# Editing a nanobody against pyroglutamyl-peptidase I

The target is pyroglutamyl-peptidase I from Atopobiaceae.

Target sequence: MEKILVTGFEPFGGEQTNPSWEVASTLPSAIGGRAVVCERIPVSFGRAPAAVLAAIRREDPSIVLCLGQAGGRAKVTPELVGINYADARIPDNDGAQPRGARLLEDAPDARFSTLPVRAMAQAMVDAGVPAAVSYTAGAFVCNAVLFSVLHALAESRPSVRAGFVHVPYSPEQARRLPGETPSMPVALMRRAIVSGLECACARG

Starting nanobody, numbered sequentially along the chain: EVQLVESGGGLVQAGGSLRLSCVASGITGKIPFMAWYRQPPGNERDWVATIFIGATVYADSVKGRFTVSRDNAKNTLYLQMNSLEPEDTATYYCWDLIRDIWGQGTLVTVSS

The two are predicted to dock like this:
Amino acid sequence: MEKILVTGFEPFGGEQTNPSWEVASTLPSAIGGRAVVCERIPVSFGRAPAAVLAAIRREDPSIVLCLGQAGGRAKVTPELVGINYADARIPDNDGAQPRGARLLEDAPDARFSTLPVRAMAQAMVDAGVPAAVSYTAGAFVCNAVLFSVLHALAESRPSVRAGFVHVPYSPEQARRLPGETPSMPVALMRRAIVSGLECACARG
Amino acid sequence: EVQLVESGGGLVQAGGSLRLSCVASGITGKIPFMAWYRQPPGNERDWVATIFIGATVYADSVKGRFTVSRDNAKNTLYLQMNSLEPEDTATYYCWDLIRDIWGQGTLVTVSS
């Protein structure tokens, strides 16, 4: 049985949980006829991309979906593109804070997701979840993971399809923030990810 | 095309030091995203250290004893190993994570 690797992040910024990991670790054991395996990754420029690539080598998946949290967004957002750039406004969990630096010197400026992100976003909407394609994964660890993984797969495992989806704050997280802060129940985030992965599986 | 060759392994007494080299051929520019792994006899490969965006991260078992450095002019990644212990006995490999290419390894034996 082919595998889907889904990743989620450890907690960051003093939080006790991260919805991306809550979603990843509670997915069904199979989606679209493929076994689901999950990996929790550190919020670290130095360790996160390596952790994902090591999991890919270990599990040999046909689809890789990395999840992260984008606070302030109201929708689940499949990402179109990772960019070869890091500009961290705050340090990561290892204290690294690159400021306006290329991730990889001898690599393109950008890599597109190899998942059908437009179709995935539509499938999420059709399942009743607010969703849209995002055109920026930012310039923090999430983007560093997305770009580095896409670039490495293009070089060494081009048949493996990969992408990234950002999820909003959970209601528990938003409770501590201004009352207009968008949030989404984790169960609804999970429904979106399942629907998006079913869509990706059906298209190849 | 791109090849990685490790060297510098050998027999050393506990408490001693060795410096391993990983020479990359077929690369133009900086050494990209690289890691050191080791395989103790009869065991799986274990992560030792990763270098990415000029940052280096180490496994807890080697922190303070091992240091990674690189010389981009020579396309060489180094692993300086100090205060060696018998538990450091392993074949050491470098890995180009982007290209998924491993070297053939260099054996380090630490005697008591």

Every structure and binding effect described here is a computed prediction, and nothing has been measured.

## CDR3 and the target's helices

The first mutant carries W95->M in the binder's CDR3, where the tryptophan rests on the target's helical residues L53 and A54. Predicted binding is about the same, so the starting design remains the running best. The methionine lies against target R57 instead, while binder K30 loses its bonds to target E105 and D106, and binder L97 leaves target L53. The contacts don't explain why these losses cost so little.

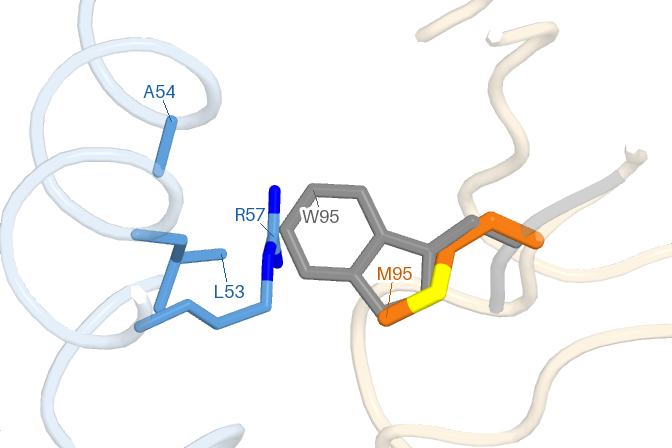
W95->M near target L53, A54 and R57, with the old side chain in gray, the new one in orange and target residues in blue. Only one of the repeated predictions is pictured each time, with dashes for its possible hydrogen bonds; the text goes by what most predictions agree on, which may be fewer bonds.

Also in CDR3, I98->M replaces an isoleucine nestled among the target's L104, H151, A152 and E155. This mutant ranks worse, and the calculation cannot place the methionine with confidence. Both side chains are hydrophobic, so the site may prefer isoleucine's compact, branched shape.

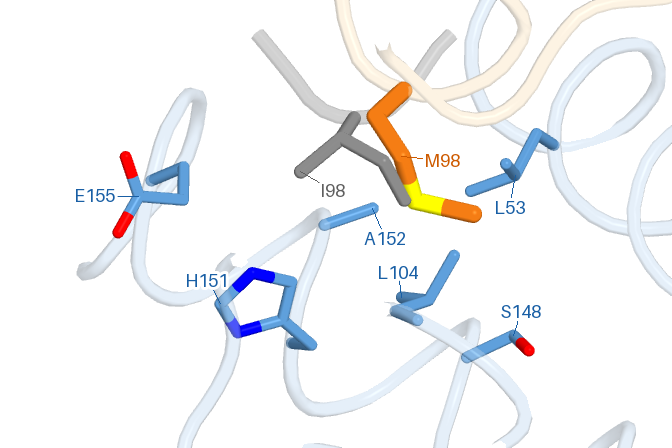
I98->M among target L104, H151, A152 and E155.

## Around the target's L103, L104 and R57

In CDR2, I53->M changes a residue that leans on L103 in a target loop. Predicted binding is much stronger, and this mutant becomes the running best. The methionine keeps L103 and also reaches target P98, while the binder's neighboring F52 picks up target L104. A longer, more flexible chain probably spans this nonpolar surface better.

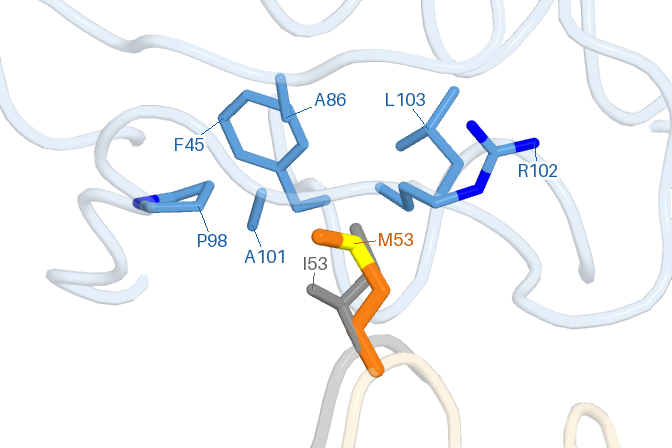
I53->M beside target P98 and L103.

D100->T removes a CDR3 aspartate that, in the running best, forms salt bridges with the target's R57 and R157. The predicted effect is strongly negative. The threonine's position is uncertain, but a neutral side chain cannot pair with arginines as a carboxylate does, which likely accounts for the loss.

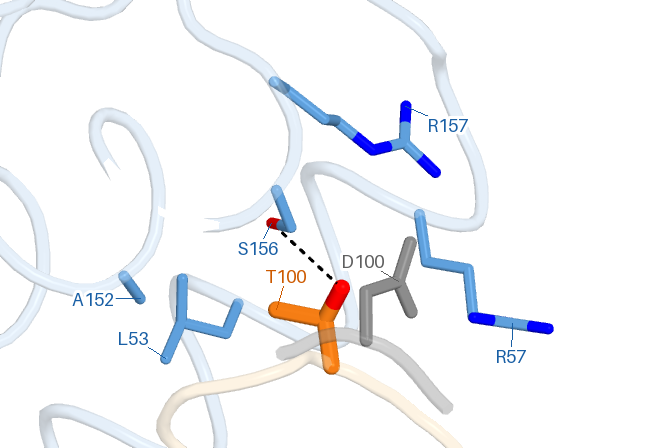
D100->T near target R57 and R157.

F33->G strips from CDR1 a ring that covers target P49, A50 and L104. The calculation disfavors it. Glycine makes no lasting contact, binder F52 trades target F45 and L103 for P49, and binder I98 loses target H151. The ring seems both to bury a hydrophobic patch and to keep nearby binder residues in place.

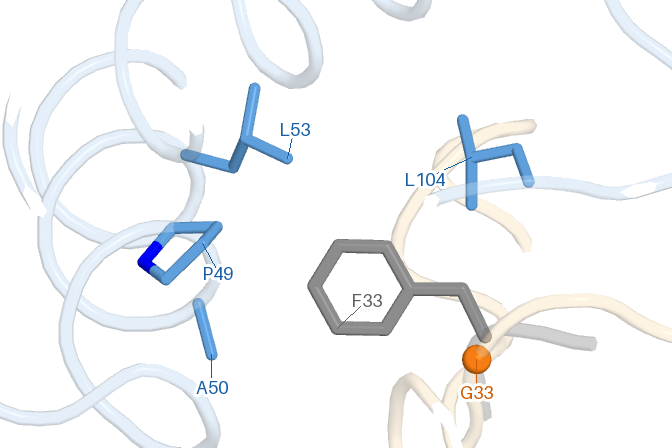
F33->G opposite target P49, A50 and L104.

F52->W enlarges the CDR2 ring that sits against the target's F45, L103 and L104. This mutant ranks far worse. Tryptophan retains F45 and L103 and adds a hydrogen bond to the L103 backbone, but gives up L104. The binder's F33, M53 and V57 also lose target A50, P98 and G46, respectively. The bigger ring probably pushes the surfaces apart, at a cost the hydrogen bond cannot repay.

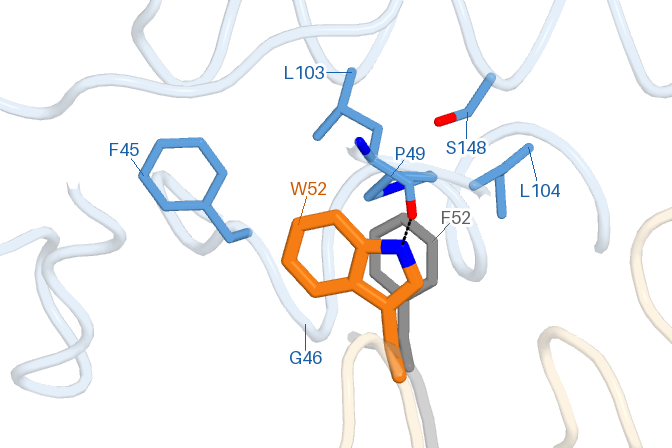
F52->W among target F45, L103 and L104.

Back in CDR1, F33->V puts a small, branched side chain in place of the ring over target P49, A50 and L104. The edit is predicted to diminish binding. Valine only grazes L104, and binder P32 loses its own contact with that leucine. Taken with the glycine mutant, this suggests that the position needs reach and bulk as well as hydrophobicity.

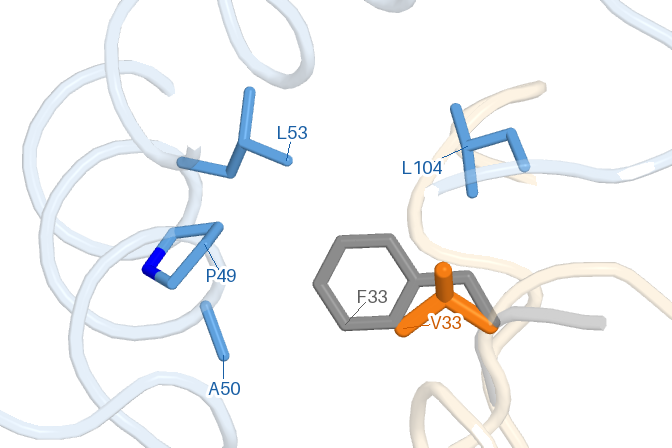
F33->V facing target P49, A50 and L104.

Next door, P32->S replaces the CDR1 proline that presses against target L104. The mutant ranks better and takes over as the running best, carrying M53 with it. Serine itself hardly meets L104, but binder F52 gains target P49, and binder I98 gains a backbone hydrogen bond to target S156. The benefit looks indirect: removing proline's backbone constraint may let the loops settle more closely onto the target.

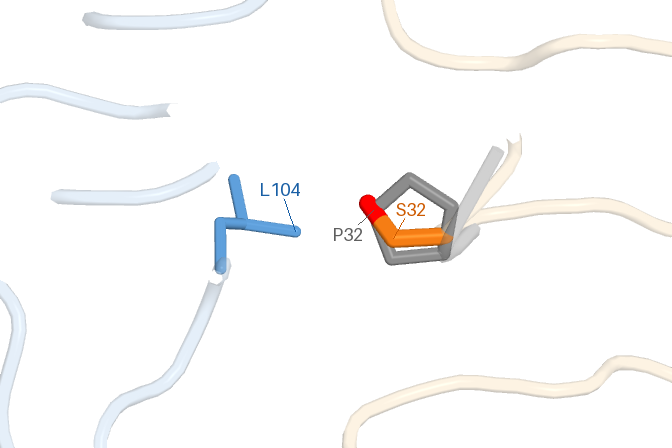
P32->S next to target L104.

## Charged and polar surroundings

D100->S swaps the CDR3 aspartate paired with target R57 and R157 for a small hydroxyl side chain. Predicted binding is far weaker. Serine merely brushes target R57 and S156, and the backbone hydrogen bond from binder I98 to S156 disappears. As with threonine, a hydroxyl appears to be a poor substitute for the negative charge.

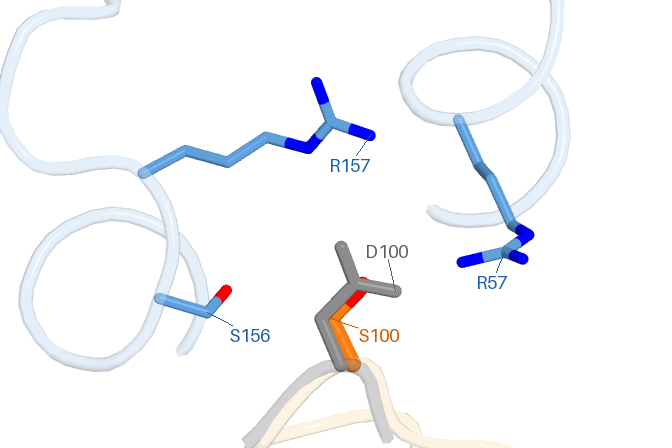
D100->S near target R57, S156 and R157.

I98->K brings a positive charge to the CDR3 position that touches target L104, H151, A152 and E155 and bonds through its backbone to S156. The calculation strongly disfavors this mutant. Lysine forms a salt bridge with target D106 and stays against H151, and binder M53 gains target A86, but the isoleucine's other contacts are gone. A new ion pair apparently cannot replace that close fit, which again points to a preference for a compact, nonpolar residue.

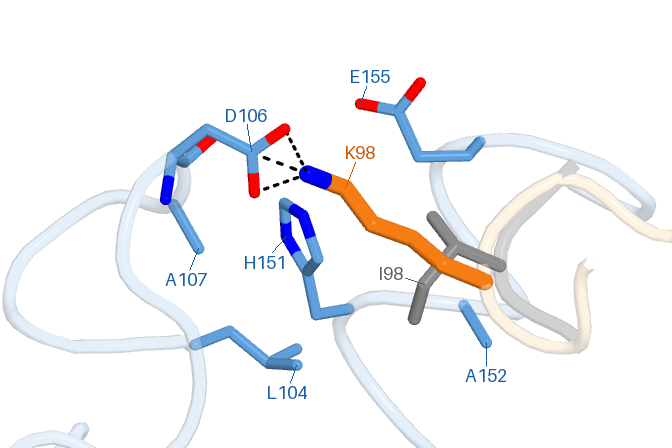
I98->K among target L104, D106, H151, A152 and E155.

In CDR2, T50->E alters a threonine that only skims the target's G46 and A50. The predicted effect is large and negative. Glutamate lies against target R47 and hydrogen-bonds to its backbone without forming a salt bridge, while binder I98 loses its bond to target S156. Partly burying a larger, charged side chain with no ionic partner is a plausible cause.

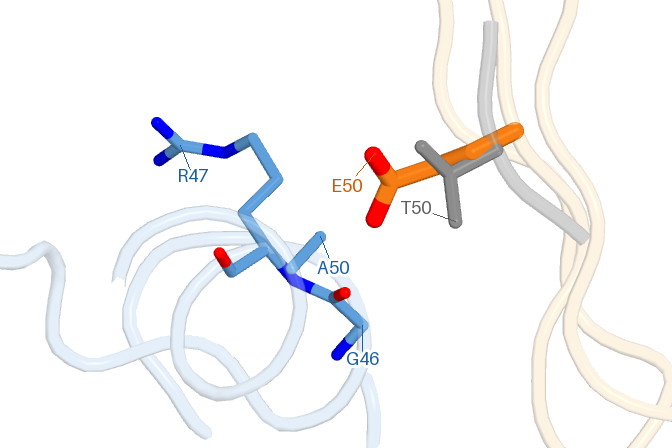
T50->E beside target G46, R47 and A50.

## The rim of the interface

A55->L lengthens a CDR2 alanine that has no consistent contact with the target. The edit is predicted to boost binding, so it joins S32 and M53 in the running best. Leucine reaches the target's loop residues F45, G46 and A96. It probably helps by covering nonpolar surface that alanine is too short to reach, with no other contacts lost.

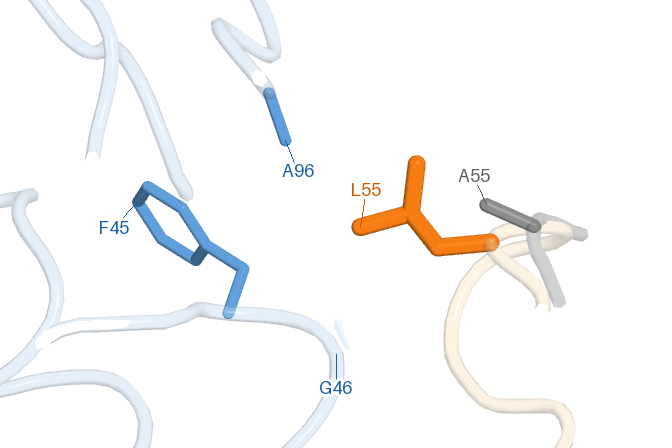
A55->L against target F45, G46 and A96.

D100->A trims the CDR3 aspartate that bridges target R57 and R157 down to a methyl group. This mutant ranks worse. Alanine makes only glancing contact with target S156, and binder W95 comes away from target L53 and A54. Every neutral replacement tried here is disfavored, suggesting that the charge helps anchor this stretch of CDR3.

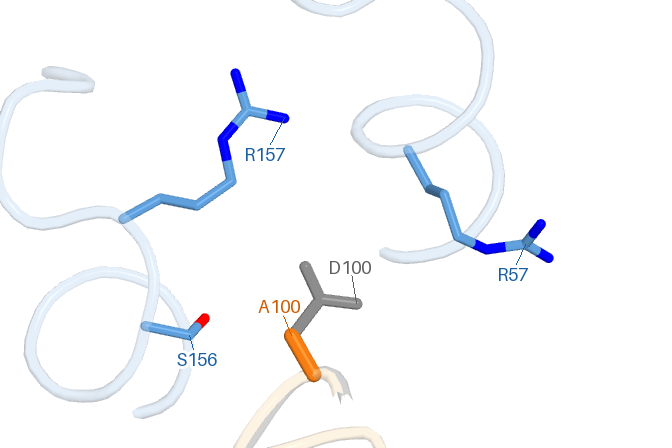
D100->A near target R57, S156 and R157.

K30->S shortens a CDR1 lysine that forms a salt bridge with target E105, rests on D106 and makes a backbone hydrogen bond with it. Predicted binding is essentially unchanged, and the running best keeps its lysine. Serine loses the salt bridge but preserves the backbone bond and adds a further hydrogen bond to D106. The new bond may compensate, or the salt bridge may be worth little.

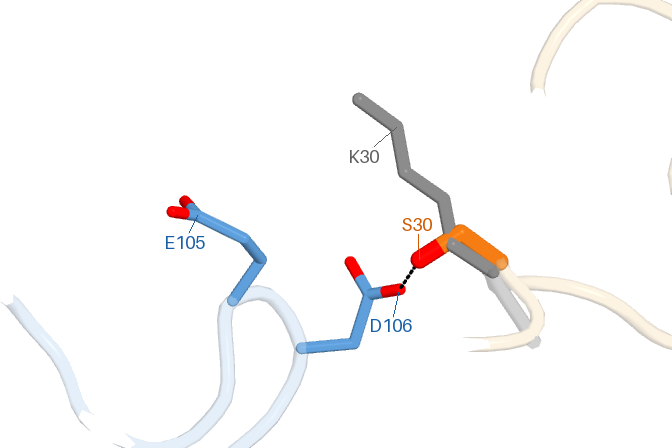
K30->S beside target E105 and D106.

K30->R keeps the positive charge at the position where lysine engages target E105 and D106. It ranks about level with the running best and is not adopted. Arginine retains only the backbone hydrogen bond to D106. Since lysine, serine and arginine all share that bond and fare alike, the E105 salt bridge seems dispensable.

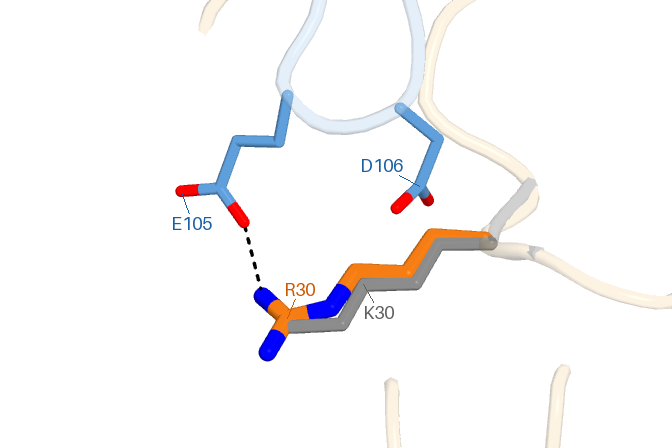
K30->R beside target E105 and D106.

## CDR2 and the target's F45

F52->L removes the aromatic ring that now contacts target F45, P49, L103 and L104. Predicted binding is weaker. Leucine holds P49 and L104 but not F45 or L103. Binder M53 picks up target F45, A86 and R102, while binder L55 loses F45. With both a smaller and a larger hydrophobic residue disfavored, phenylalanine appears to match the available space best of those tried.

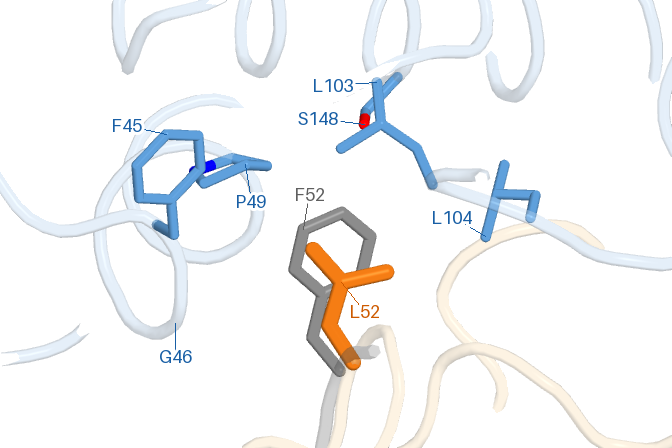
F52->L among target F45, P49, L103 and L104.

## The whole interface

The best design overall combines P32->S, I53->M and A55->L. It ranks far better than the starting nanobody, and its interface is predicted with confidence.

Final sequence: EVQLVESGGGLVQAGGSLRLSCVASGITGKISFMAWYRQPPGNERDWVATIFMGLTVYADSVKGRFTVSRDNAKNTLYLQMNSLEPEDTATYYCWDLIRDIWGQGTLVTVSS

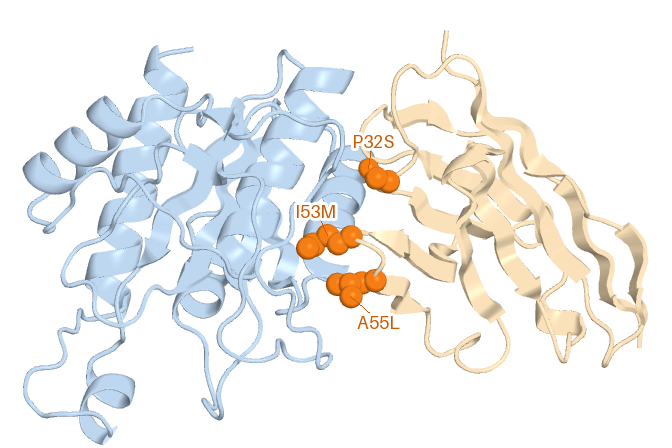
The final complex, with the target in pale blue, the binder in pale orange and the side chains that differ from the start as orange spheres.

The predictions favor a well-fitted hydrophobic center. On the binder, that means phenylalanine at 33 over target P49, A50, L53 and L104, phenylalanine at 52 against target F45, P49, L103 and L104, and isoleucine at 98 between target L104 and the helix bearing H151 and A152. They also favor nonpolar reach from CDR2, with M53 extending to target P98 and L55 to target F45, G46 and A96, and they prefer serine to proline at binder position 32.

The charge that matters most in these predictions is binder D100, facing target R57 and R157. Binder positions 30 and 95 tolerate the replacements tried. The binder's W47, V57, L97 and W102 also touch the target, but their importance is untested.

The calculations argue against shrinking binder F33, resizing F52, lengthening I98, neutralizing D100 or putting glutamate at position 50. For this target, they favor preserving the close nonpolar fit over gaining a hydrogen bond or salt bridge that disturbs it.